# Fitting a minibinder to a cupin domain

How can one small protein satisfy greasy side chains, backbone hydrogen-bonding groups and charges of both signs at once? That is the problem posed by this site on a cupin type-2 domain-containing protein from a Gammaproteobacteria bacterium.

Target: MKTTESLLTIAALALSMVLPSTAQAEGGVRHLFNINTVTDELKEIVPGQLFMRFWHGRDISVGVFRMVRNEQGHFPGKINRHGEEVAICTEGRLQMEIEGKTYFFGEGEVMIIPPQMPHTGTCLSDACTLVSWFTPDRTDEWGAEGNDDPELKFLDKSAE

Starting 88-residue minibinder: MKIKLVRNKADIGHFIETEDGKVVFIGDDMVVPASEDLIMNIEKGEKLLEWYEKVKDKFYSEAKKPGEEVEVELSEEEGEELEKILNS

In silico complex, binder last:
């Protein structure tokens, strides 16, 4: 009868869900995070100017990038060559150069940057935040830093 | 030519400071100017990335730990190439 099978099915599903839930925050993938609250988790790449971190899936990585104008008035500019990138500006306004053209990339706007295409980005506002997705994943280039797995020994290599 | 070299704490590249005060961060896939007198564009950045590939192993052997700062003597050829790129 449907009730007996439902109880076994529910128990099996509950056990399966309990098993996955007992592996919370493990295995090199952070399933859920809020880009507005991860700013404190970014690694300082250029002191006072550039903060970055990646989170890795199997085939895609997500990166959060924050550029802040320092006291000397410098804006980070950079040349990037990597896999295909889809980026959204969530704060500020950037001037970008791609294929000899200049783009102004502001809040809510999305850029698609084909693989290995050199580009620049200069923050024109006091601060800029980008969220980007990359394929293939960038684990080989950036390690598994940023993944929320307590078993990952390389999760905090920069702190050693 | 002497430079100040800093191995980045996140271990993704190096800061390079020249005697005339130009500062640049160089990693495997990016170049970030870090001084006011250094203007960056795609061509200069690509040349810096190519130059960095030639010296990268030396830099990691000189600054052995993330965050370490050392002085490094560039060969005449390395230094001349760097200056040509930075002043282009």
């Amino acid at each position: 009868m449907k009730t007996t099978e439902s109880l076994l099915t529910i128990a099996a599903l509950a056990l399966s869900m309990v098993l996955p839930s007992t592996a919370q925050a493990e295995g090199g993938v952070r399933h859920l995070f809020n880009i507005n609250t991860v700013t404190d988790e970014l690694k300082e790449i250029v002191p006072g100017q550039l903060f970055m971190r990646f989170w890795h899936g199997r085939d895609i990585s997500v990166g959060v990038f924050r550029m802040v104008r320092n006291e000397q008035g410098h804006f980070p500019g950079k040349i990037n060559r990597h896999g295909e990138e889809v980026a959204i500006c969530t704060e500020g306004r950037l001037q970008m150069e791609i294929e000899g053209k200049t783009y102004f990339f502001g809040e809510g706007e999305v850029m698609i940057i084909p693989p290995q295409m050199p580009h620049t980005g200069t923050c024109l506002s006091d601060a800029c935040t980008l969220v980007s997705w990359f394929t293939p994943d960038r684990t080989d280039e950036w390690g598994a830093e940023g993944n929320d797995d307590p078993e990952l020994k390389f999760l905090d290599k920069s702190a050693e | 030519m002497k430079i100040k070299l800093v191995r980045n704490k996140a271990d993704i590249g190096h800061f390079i400071e020249t005697e005339d005060g130009k500062v640049v961060f160089i990693g495997d896939d990016m170049v970030v100017p870090a001084s006011e007198d250094l203007i960056m564009n795609i061509e200069k950045g690509e040349k810096l990335l190519e130059w960095y590939e030639k010296v990268k192993d030396k830099f990691y052997s000189e600054a052995k730990k993330p965050g370490e700062e050392v002085e490094v003597e560039l060969s005449e050829e390395e230094g001349e190439e760097l200056e040509k790129i930075l002043n282009s």

All structures and outcomes here are computed predictions, untested by experiment. Each mutant is made from the running best and compared with it. Mutations always refer to the binder.

## V32I/P33Q

Q: Binder strand residue V32 packs against target V46 and P76, while P33 grazes target Q49 and G77. Is V32I/P33Q predicted to be a stronger binder, a weaker one, or no different?

A: Weaker, and no reliable pose emerges. Isoleucine may crowd the contact, or losing proline may loosen the backbone; the pair cannot separate these.

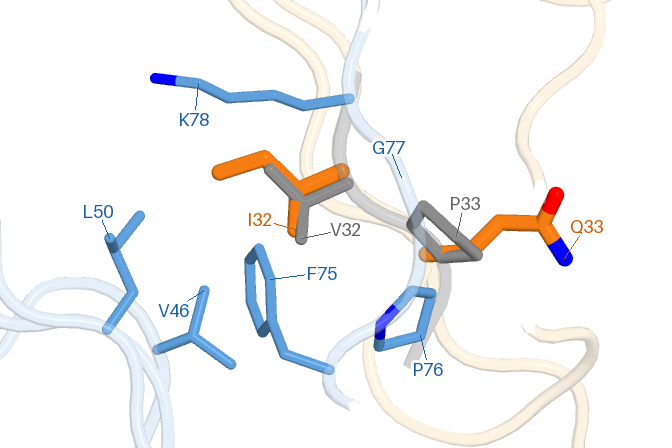
V32I/P33Q near target V46, P76 and G77, with old side chains gray, new ones orange and target residues blue. In every panel, a dashed line is a polar contact in that particular model; the text follows the consensus of the predictions, so the two can differ.

## E50D

Q: E50, on the binder's first helix, has no steady target contact. Is E50D likely to make the binder stickier?

A: Yes, likely stickier, and it becomes the running best. D50 forms a salt bridge with target R81, and binder L49 now packs against that arginine too. The shorter side chain probably places its carboxylate better.

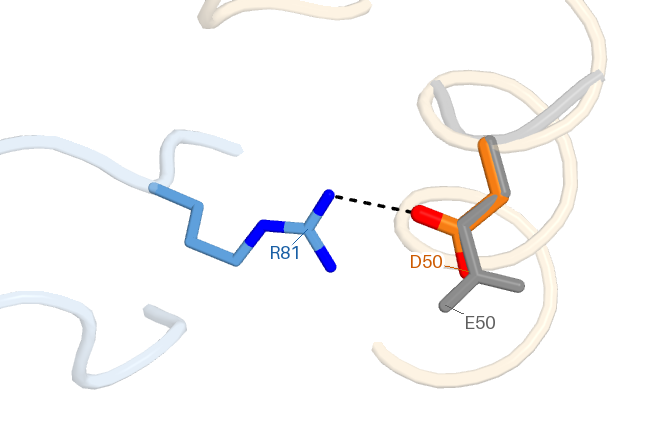
E50D and target R81, with the old binder laid onto the new pose.

## A10W/M30S

Q: Binder loop residue A10 brushes target K43 and I45, and strand residue M30 packs against target L50, M52 and N80. Would you expect A10W/M30S to push affinity up or down?

A: Down, in the prediction. W10 packs against target K43 and I45, but S30 only skims target I79, N80 and W142. Lost hydrophobic packing at position 30 is a plausible cause, though tryptophan may also cost something.

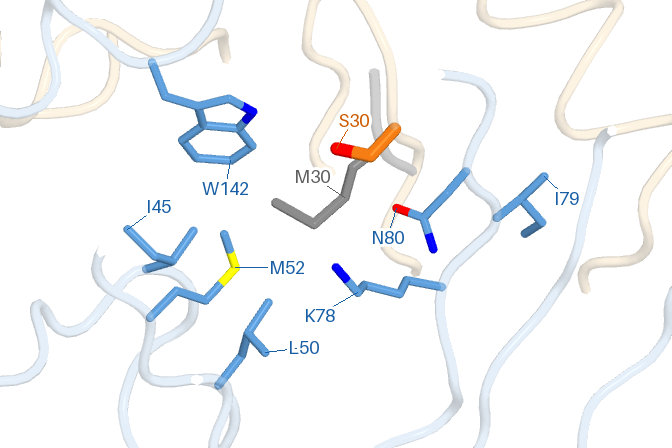
M30S beside target L50, M52, N80 and W142.

## V31K/E46V

Q: Binder V31 hydrogen-bonds backbone to backbone with target I79. Binder helix residue E46 forms a salt bridge with target R81 and packs on target P118. Is V31K/E46V predicted to strengthen or weaken binding?

A: It is predicted to weaken it greatly, leaving no trustworthy pose. Lysine favors strands less than valine does, and valine suits helices poorly, so either mutation could be responsible.

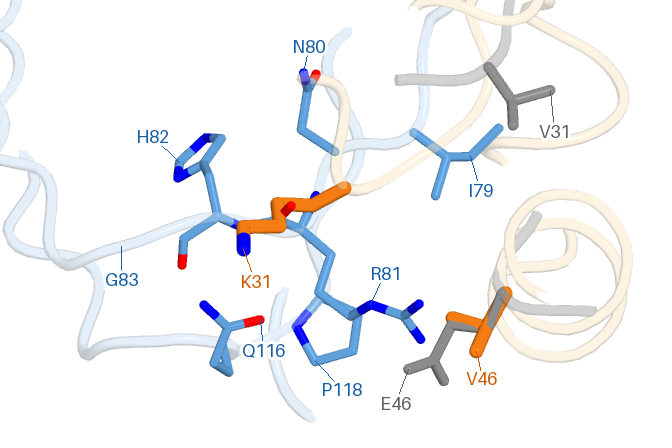
V31K/E46V laid onto the earlier design's pose, near target I79, R81 and P118.

## I12Q/G21K

Q: Binder loop residue I12 rests on target I45 and W142, while strand residue G21 has no lasting contact. Would you tag the prediction for I12Q/G21K as better, worse or a tie?

A: Worse. Q12 still packs on target W142 and hydrogen-bonds to the backbone of target E141, but loses target I45. K21 gains no steady partner. A polar amide may suit this greasy spot poorly, or the lysine may disturb the binder's fold.

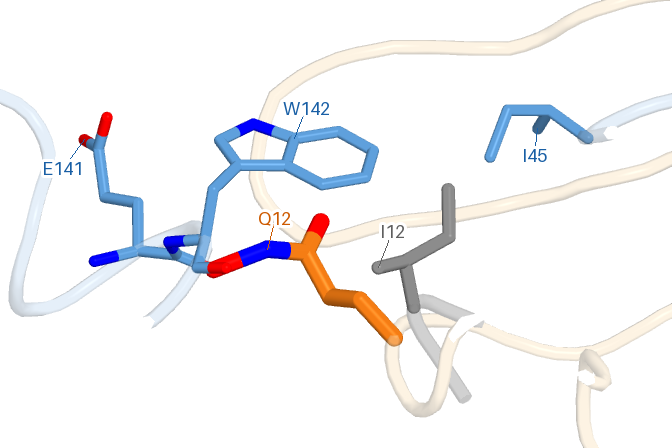
I12Q with target I45, E141 and W142.

## D29L/D50Q

Q: Binder loop residue D29 makes backbone hydrogen bonds with target N80 and R81, packs on target H82, and forms a salt bridge with target R138, close to the like-charged target E141. Binder D50 pairs with target R81. Does D29L/D50Q belong with the predicted stronger, weaker or unchanged binders?

A: The much weaker ones, with no dependable pose. Both salt bridges become impossible, and leucine probably fits badly among polar groups. Each mutation's share is unknown.

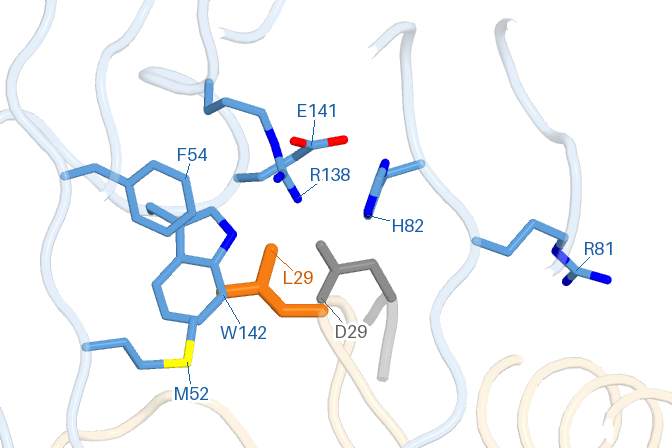
D29L laid onto the earlier design's pose, among target R81, H82, R138 and E141.

## N8M

Q: Binder loop residue N8 hydrogen-bonds to the backbone of target I45. Is N8M likely to add stickiness?

A: No, it is likely far less sticky, and the binder cannot be placed with confidence. Methionine's side chain cannot stand in for the amide, which suggests that this hydrogen bond helps anchor the loop.

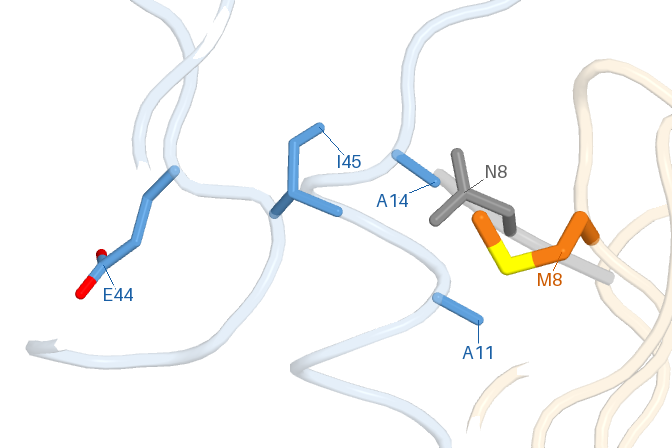
N8M near target E44 and I45.

## I12N/E69F

Q: Binder I12 packs against target I45 and W142, whereas strand residue E69 has no steady target partner. In your opinion, does I12N/E69F move predicted affinity up or down?

A: Sharply down, without a credible pose. As with I12Q, an amide replaces a hydrophobic side chain, and this shorter one may cover target W142 less well. E69F could also contribute.

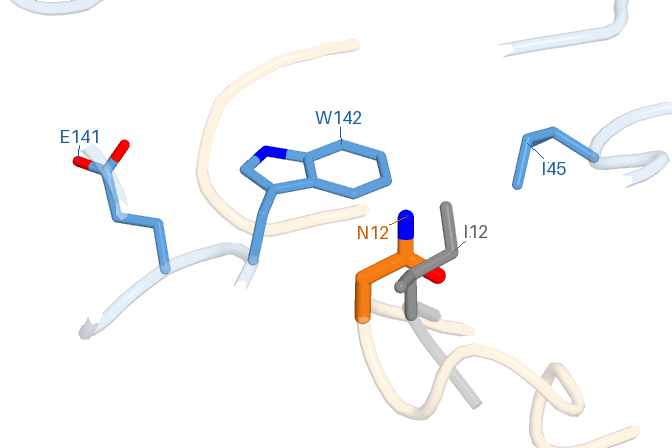
I12N near target I45, E141 and W142.

## E46F

Q: Binder E46 pairs with target R81 and leans on target P118. Does the prediction have E46F strengthening or weakening binding?

A: Weakening it. F46 still touches target P118, but the salt bridge goes and the pose shifts. Binder V31 loses its backbone bond to target I79, binder V32 leaves target K78, and binder I42 leaves target P118. The bulky ring may push the binder out of register.

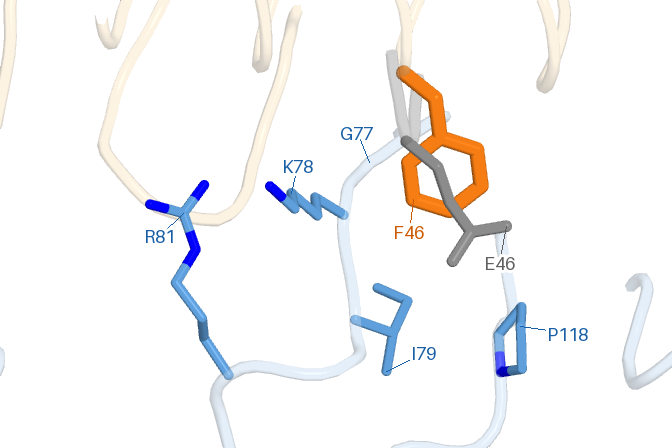
E46F with target I79, R81 and P118.

## I26V/G27S

Q: Binder strand residues I26 and G27 make no steady contact with the target. Which predicted tag fits I26V/G27S: better, worse or tie?

A: Better, and both mutations are carried forward. Neither new residue contacts the target steadily. Binder M30 gains packing on target K78 and binder V31 on target I79, while binder I12 loses target I45. The benefit is probably indirect, perhaps from a better-positioned strand.

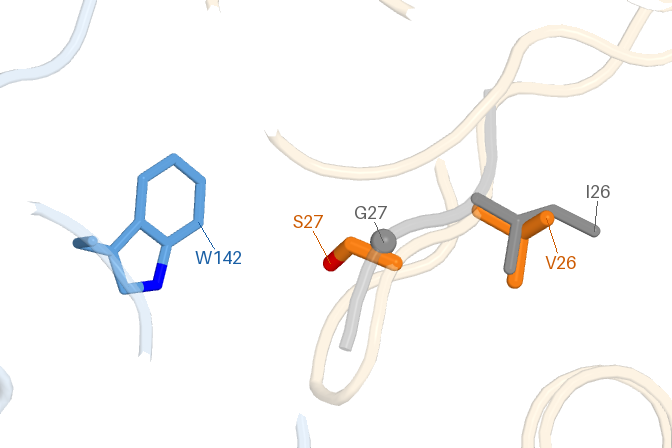
I26V/G27S with target W142.

## A34V/E46K

Q: Binder loop residue A34 has no consistent contact, and binder E46 still engages target R81 and P118. Sort A34V/E46K by predicted binding: stronger, weaker or no change?

A: Stronger, so both join the running best. V34 has no steady contact, and K46 keeps the packing on target P118 while giving up the salt bridge. The contacts do not explain the gain, but that bridge appears dispensable here. Flexible, helix-friendly lysine may fit where phenylalanine does not.

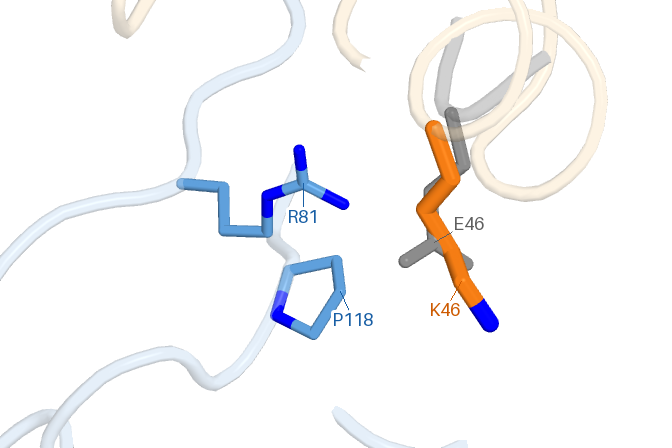
E46K with target R81 and P118.

## N8S

Q: Binder N8 retains its hydrogen bond to the backbone of target I45. Is the binder likely to be stickier with N8S?

A: No, likely less sticky. S8 makes no steady contact, and binder A10 loses its packing on target K43, although binder I12 regains target I45. Serine can hydrogen-bond but is probably too short, so polarity alone seems insufficient.

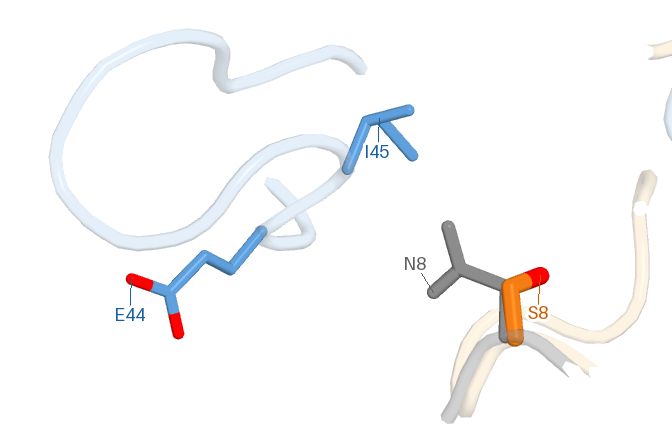
N8S beside target E44 and I45.

## A10M

Q: Binder A10 packs against target K43. Which way do you expect A10M to shift affinity, up or down?

A: The prediction is down. M10 still packs on target K43, binder V34 reaches target V46, and binder E36 hydrogen-bonds to target N70. However, binder N8 loses its bond to target I45. Extra bulk may displace the loop, which would also fit the A10W/M30S result.

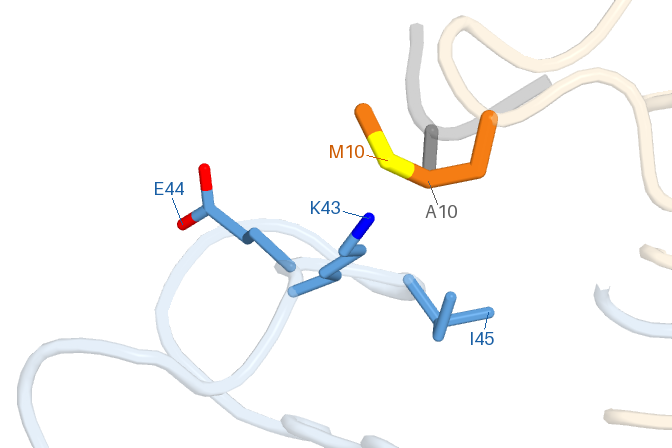
A10M near target K43, E44 and I45.

## F25H/D29S

Q: Binder strand residue F25 packs on target I45. Binder D29 makes backbone hydrogen bonds with target N80 and R81 and a salt bridge with target R138. Is F25H/D29S predicted to tighten or loosen binding?

A: It is predicted to tighten it, and both mutations stay. H25 only grazes target I45. S29 keeps the backbone bonds, packs on target H82, and hydrogen-bonds to target R138 and E141. Binder S27 and the backbone of binder D28 also bond to E141, despite D28's like charge. A neutral hydroxyl can plausibly serve both charged partners, as leucine cannot, although F25H may share the credit.

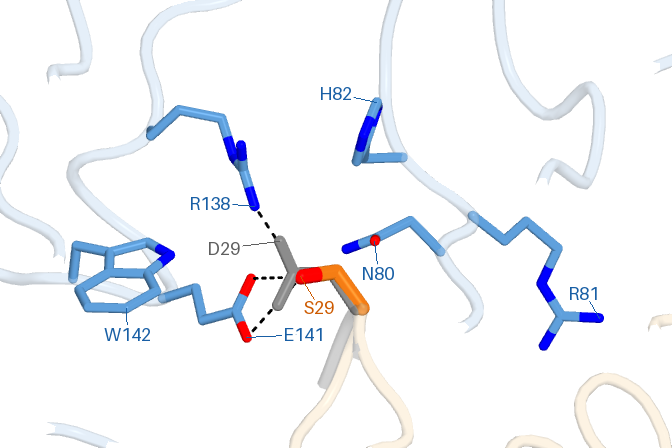
D29S among target N80, R81, H82, R138 and E141.

## N8R/K46Q

Q: Binder N8 bonds to the backbone of target I45, and binder K46 rests on target P118. Should N8R/K46Q be tagged as predicted better, worse or tied?

A: Worse. R8 packs on target I45 but bonds to the backbone of target E44 instead, while Q46 keeps target P118. Binder H25 gains packing on target I45, and binder F15 loses target V46. Arginine's length may misalign the loop, though K46Q cannot be excluded.

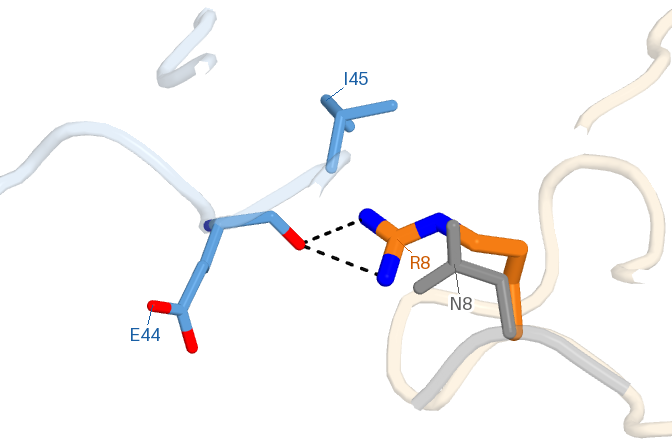
N8R with target E44 and I45.

## The resulting design

The overall best carries F25H/I26V/G27S/D29S/A34V/E46K/E50D. It has a confidently modelled interface and is predicted to bind far better than the start.

Final sequence: MKIKLVRNKADIGHFIETEDGKVVHVSDSMVVPVSEDLIMNIEKGKKLLDWYEKVKDKFYSEAKKPGEEVEVELSEEEGEELEKILNS

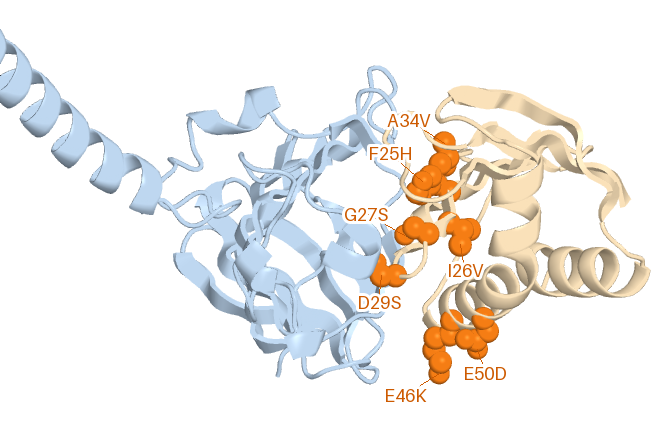
The final complex, with the target pale blue, the binder pale orange and side chains that differ from the start as orange spheres.

## What this target wants

The predictions favor a binder strand paired with the backbone of target I79, with hydrophobic M30, V31 and V32 covering target L50, M52, I79, V46 and P76. Just before it, small polar binder residues S27 and S29 suit target E141, with S29 also reaching target R138.

In the binder's early loop, they favor asparagine at 8 for the backbone of target I45, a small residue at 10, and a hydrophobic one at 12 against target W142. On the binder's helix, I42 covers target P118, H119 and T120, aspartate at 50 pairs with target R81, and flexible lysine at 46 fits against target P118.

The clearest things to avoid, from single mutations, are losing binder N8, enlarging binder A10 and placing a bulky ring at binder position 46. Paired mutations also caution against polar residues at binder positions 12, 30 and 31, and a greasy one at 29.